# Interface replacements in a minibinder against a Bradyrhizobium ASCH domain protein

The binder covered a surface of the ASCH domain-containing protein from Bradyrhizobium made up of a strand near the C-terminus, the loop leading into it, and a neighboring stretch rich in arginine. All structures and binding outcomes described here were predicted computationally, not measured at the bench.

Target sequence: MSDGQVTDAVDAIISIHPGYATAILDGTKTIELRRRIPSLGKGARLWIYATRPTAAVVGVATIADVSRAHPRTIWQKHRAAAGVDYDSFTEYFAGTTQGIAILLAAARRVRPVSLEQLRKVRASFHPPQVLVRLTSAEAEALENLAKP

Starting 92-residue minibinder: MDYKKIYESAPSDIEEQAEKVFAKRGVFVEADDVEDEEDALEFIEFLKEFSKEEQKIIWLYFVNEFEKRNLKGPLAKAYKELLDMMREVLEQ

Each mutant was made from the best design so far and compared with it. Residues called the target's belong to the ASCH protein, and all others to the binder.

## The binder's strand and its surroundings

Replacing V with T at position 27 left the rank about the same, and the starting design was kept. This strand valine had rested against the target's V130 and V132. Threonine, similar in shape but polar, stayed against V132 and hydrogen-bonded to the target's L131 backbone, perhaps offsetting the lost nonpolar contact.

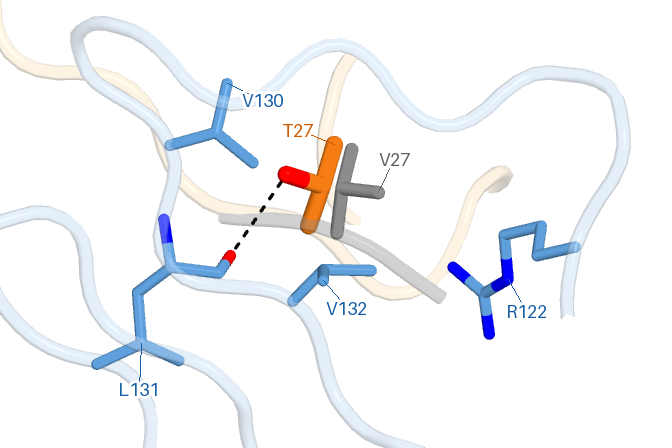
V to T at position 27 near the target's V130, L131 and V132, with the old side chain gray, the new one orange and target residues blue. Each close-up shows one of several predicted models, with close polar atoms joined by dashes; the description keeps to bonds found in a majority of the models.

A mutant combining E to M at position 30, F to Y at 46, E to H at 49 and L to Q at 71 ranked far worse. Loop residue E30 had formed a salt bridge with the target's R35 and hydrogen bonds to its Y92 and the backbone of R35 and R36. Methionine offered only nonpolar contact. H49 lost a hydrogen bond to the target's H126, while positions 46 and 71 changed little. The lost polar bonds may have mattered, but no replacement was isolated.

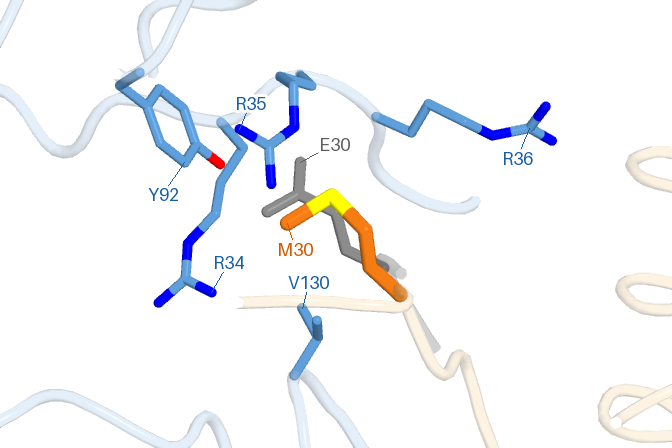
E to M at position 30, with the target's R35, R36, Y92 and V130.

With A to P at position 31 and F to Q at 46, the design ranked worse. Loop residue P31 kept the backbone hydrogen bond to the target's R35, and Q46, in helix 3, still lay against the target's H126. These retained contacts did not explain the decline, though a stiffer loop or the loss of an aromatic ring could have contributed.

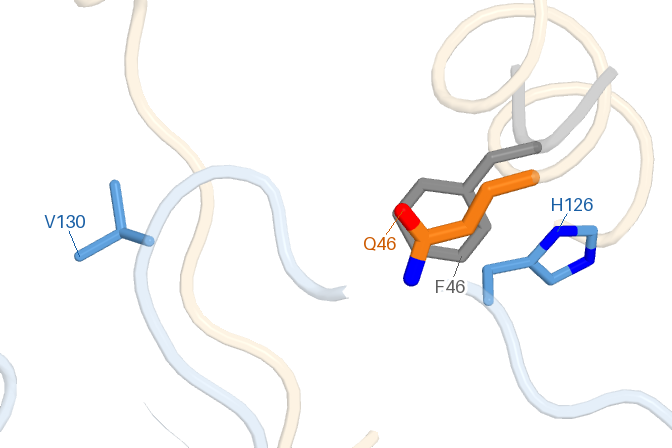
F to Q at position 46, with the target's H126 and V130.

Changing E to R at position 65 made no appreciable difference to the rank and was not retained. This helix 4 glutamate had only grazed the target's R35, and arginine made no lasting contact, which may explain why the charge reversal was tolerated.

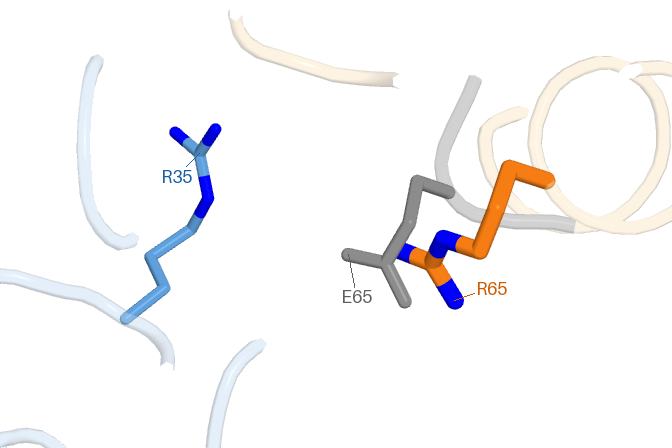
E to R at position 65, with the target's R35.

The pairing of E to S at position 30 with E to N at 42 also ranked level and was set aside. Serine hydrogen-bonded to the target's R36, and N42, in helix 3, gave up a salt bridge to the target's R119. The binder shifted and D33 paired with the target's R35, possibly standing in for the missing glutamate.

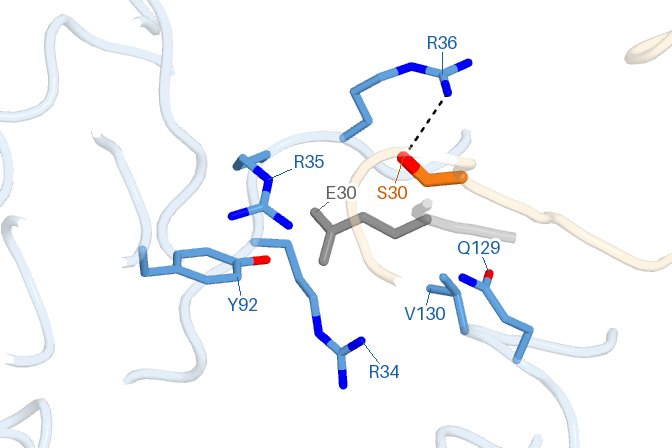
E to S at position 30, with the target's R35, R36 and Q129.

A to G at position 31, together with Y to F at 61, ranked better and became the best design so far. Glycine lost alanine's backbone hydrogen bond to the target's R35, while either ring at helix 4 position 61 only brushed the target's R36. Elsewhere, F28 gained a backbone bond with the target's V130, and E15 and E19 lost their salt bridges to R36. A more flexible loop may have let the strands pair more fully, although neither replacement was tested alone.

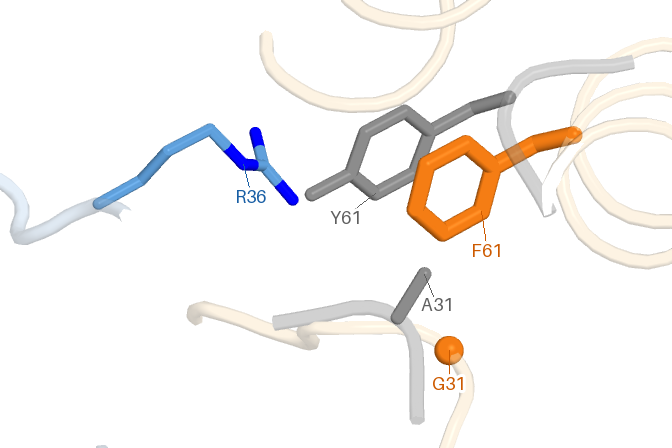
Y to F at position 61 and A to G at 31, with the target's R36.

## The strand and the flanking helices

The next mutant carried R to N at position 25, F to I at 28, E to R at 30 and E to S at 49, and it ranked far worse. No reliable placement on the target emerged. Previously, the R25 backbone had bonded to the target's R122, F28 had nestled against its R36, I37, P38 and V130, and E49 had bonded to its S124 and H126. E30 had paired with the target's R34 and R35, so arginine there could have been repelled, but the effects could not be separated.

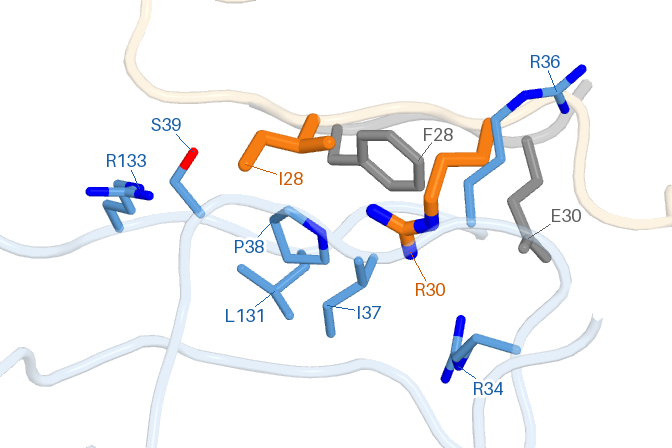
E to R at position 30 and F to I at 28, with the target's R34, R36, I37 and P38.

Two strand replacements, V to L at position 27 and F to Y at 28, gave a mutant that ranked worse. Position 27 moved from the target's Q129 to its V132. Tyrosine kept the contact with the target's P38 and the backbone bond to L131, but lost R36, I37 and V130. The larger side chains may have fitted the paired strands less well.

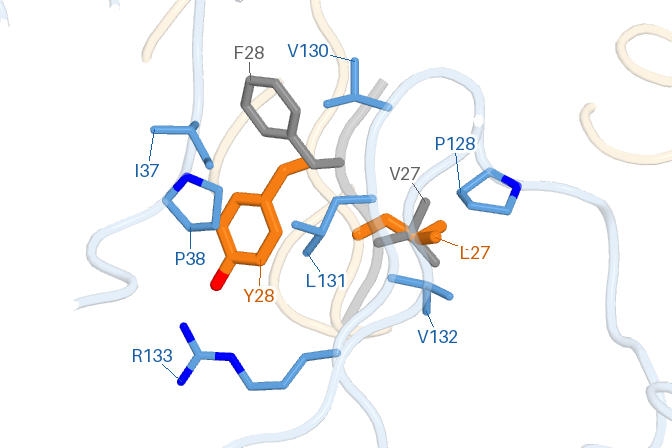
F to Y at position 28 and V to L at 27, with the target's P38, V130, L131 and V132.

The design ranked far worse after E to K at position 30 and R to L at 69, and the complex could not be modelled with confidence. Leucine removed a helix 4 positive charge close to the target's R35, but lysine put one where glutamate had formed salt bridges. Repulsion at position 30 was a plausible, unisolated cause.

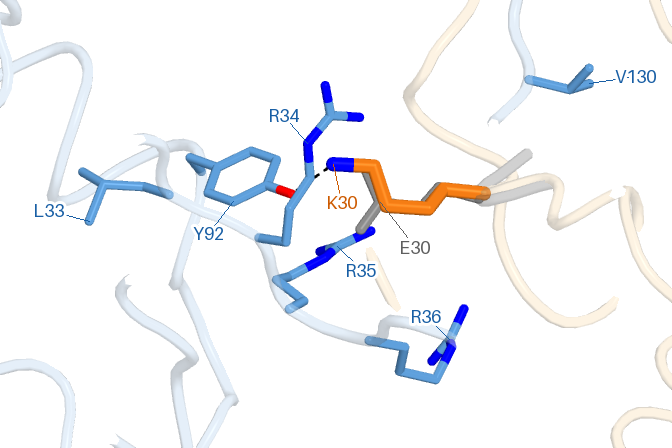
E to K at position 30, with the target's R34, R35, R36 and Y92.

Combining R to L at position 25 with E to R at 49 ranked worse. L25, in helix 2, lost the backbone bond to the target's R122, and R49, in helix 3, lost the hydrogen bonds to the target's S124 and H126. Backbone pairing with the target's V130 and R133 also disappeared, suggesting a loosened strand edge.

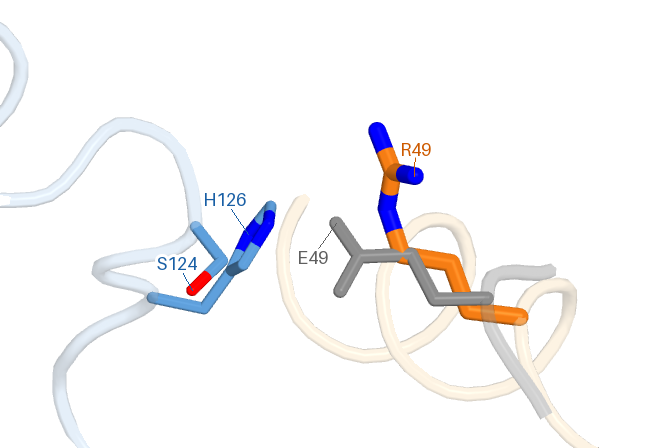
E to R at position 49, with the target's S124 and H126.

Shortening E to D at position 30 left the rank essentially unchanged, so glutamate stayed. Aspartate lost the salt bridges to the target's R34 and R35, while touching its V130 and making a backbone bond to R36. Those particular bridges therefore appeared dispensable.

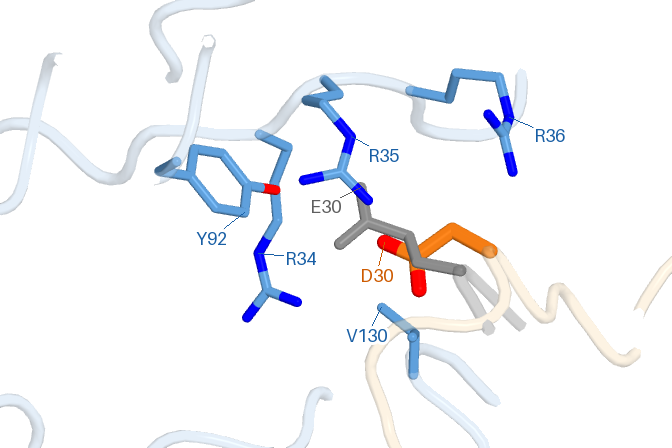
E to D at position 30, with the target's R34, R35, R36 and V130.

On its own, E to H at position 49 ranked worse. Glutamate's hydrogen bonds to the target's S124 and H126 gave way to a faint contact with H126, and F28 lost its hold on the target's V130. A carboxylate, which readily accepts hydrogen bonds, seemed better suited to this target loop.

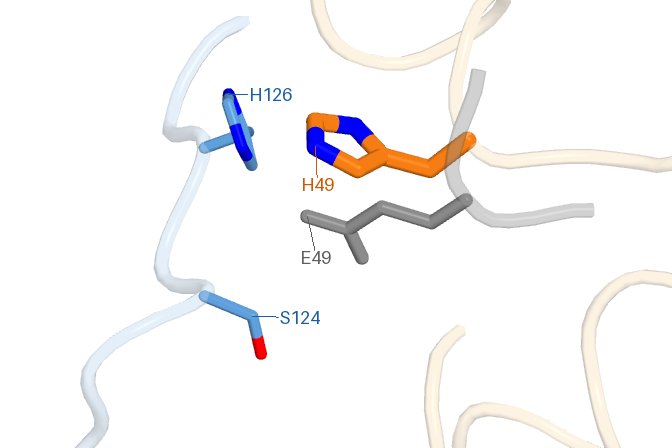
E to H at position 49, with the target's S124 and H126.

## The loops on either side of the strand

A mutant with G to N at position 26 ranked about even and was not carried forward. This loop position kept its backbone bond with the target's R133, which needs no particular side chain. Asparagine added contact with R133, while F28 lost side-chain contact with the target's V130.

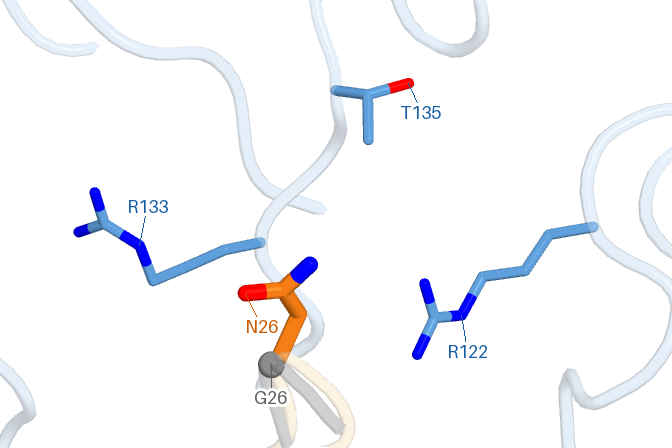
G to N at position 26, with the target's R122, R133 and T135.

Trimming V to A at position 29 ranked better, and this mutant became the best design so far. Valine had made a backbone bond to the target's R36, whereas alanine sat against the target's Q129. E15 regained its salt bridge to R36, and V27 returned to the target's V132. The smaller side chain may have let the strand settle more comfortably.

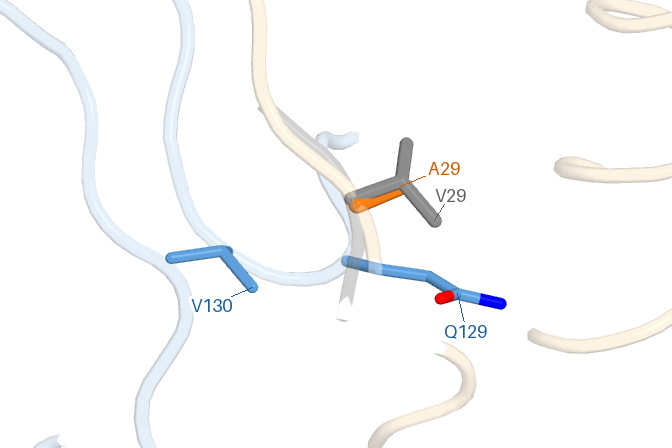
V to A at position 29, with the target's Q129 and V130.

G to E at position 31 with K to L at 68 ranked far worse, yielding no dependable bound arrangement. In the best design so far, the G31 backbone had bonded to the target's Q129, and K68, in helix 4, had been near the like-charged R36 of the target. Glutamate may have crowded or constrained the loop, but a cost from leucine could not be excluded.

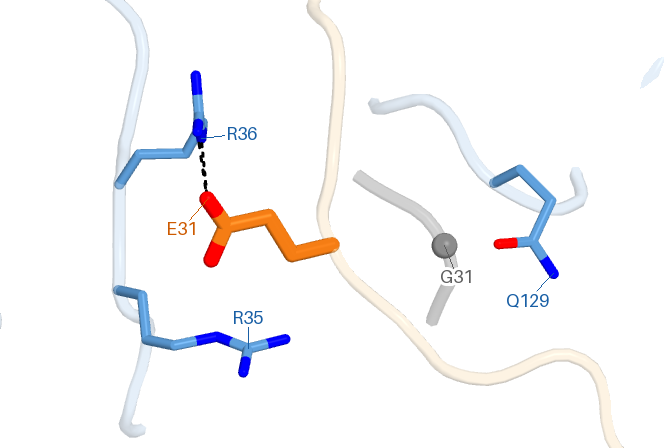
G to E at position 31, with the target's R35, R36 and Q129.

## Around the target's arginines

Reversing a single charge, E to K at position 15, made the design rank far worse. This helix 2 glutamate had formed a salt bridge with the target's R36. Lysine remained against that arginine, so attraction probably turned into repulsion.

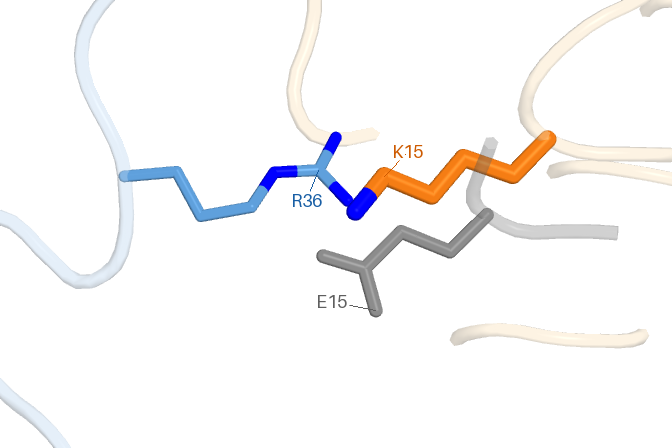
E to K at position 15, with the target's R36.

A mutant with E to D at position 30, D to N at 33, E to K at 35 and P to K at 74 ranked better and took over as the best design so far. D30 kept the salt bridge to the target's R35 but not the one to R36. Loop residue N33 exchanged a hydrogen bond to the target's H17 for bonds to its S15 and P128 backbone, plausibly helped by an amide that can donate as well as accept. K35 newly lay against the target's H17, and position 74, in helix 5, stayed clear of the interface. No replacement could be credited individually.

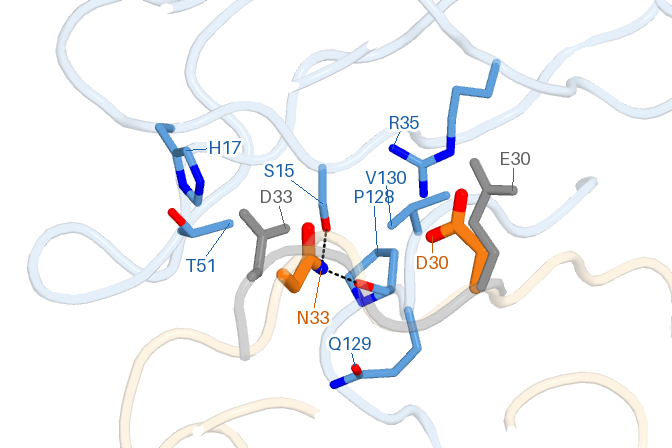
E to D at position 30 and D to N at 33, with the target's S15, H17, R35 and P128.

Introducing E to W at position 38, E to L at 45, F to R at 61 and R to V at 69 gave a design that ranked far worse. W38, in helix 3, still touched the target's R52 but could not form a salt bridge, and R61 brought positive charge beside the target's R36. V69 largely withdrew from the target's R35, while position 45 remained peripheral. Poorer charge matching was a reasonable inference for the group.

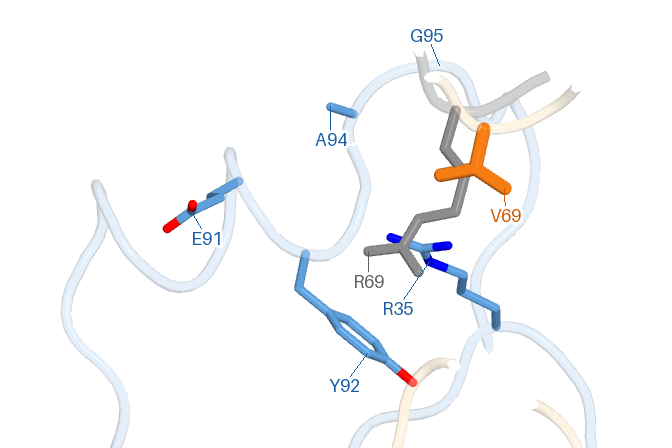
R to V at position 69, with the target's R35, E91 and A94.

## The resulting interface

The best design overall carried A29, D30, G31, N33, K35, F61 and K74. It ranked far better than the starting design, and its interface was predicted with confidence.

Final sequence: MDYKKIYESAPSDIEEQAEKVFAKRGVFADGDNVKDEEDALEFIEFLKEFSKEEQKIIWLFFVNEFEKRNLKGKLAKAYKELLDMMREVLEQ

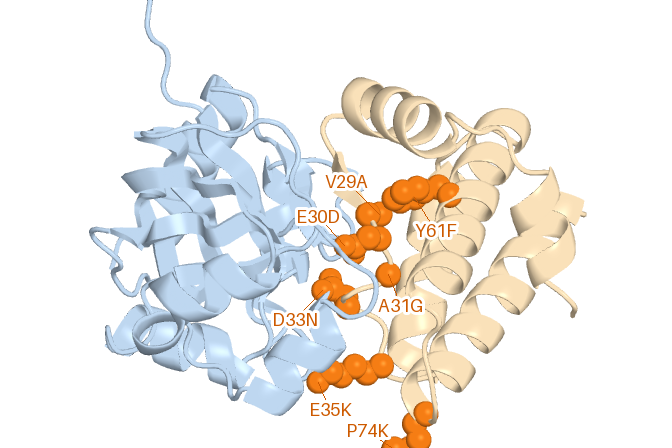
The final complex, with the target pale blue, the binder pale orange and side chains that differ from the start shown as orange spheres.

The predictions favored a binder whose positions 26 to 28 paired through the backbone with the target's V130, L131 and R133. Phenylalanine at 28 lay against the target's R36 and P38, alanine ranked above valine at 29, and the better designs had glycine at 31 and later asparagine at 33.

Around this strand, the predictions favored acidic side chains facing the target's arginines: E15 at R36, D30 and D32 at R35, and D36, E38 and D39 at R52. Position 30 also tolerated serine in one combination. At the target's H126, they favored glutamate at 49, with F46 alongside.

The clearest changes to avoid were lysine at 15 and histidine at 49, each tested alone. Positive charge at 30 or 61, larger residues at both 27 and 28, and proline or glutamate at 31 were also disfavored, though only in combined mutants.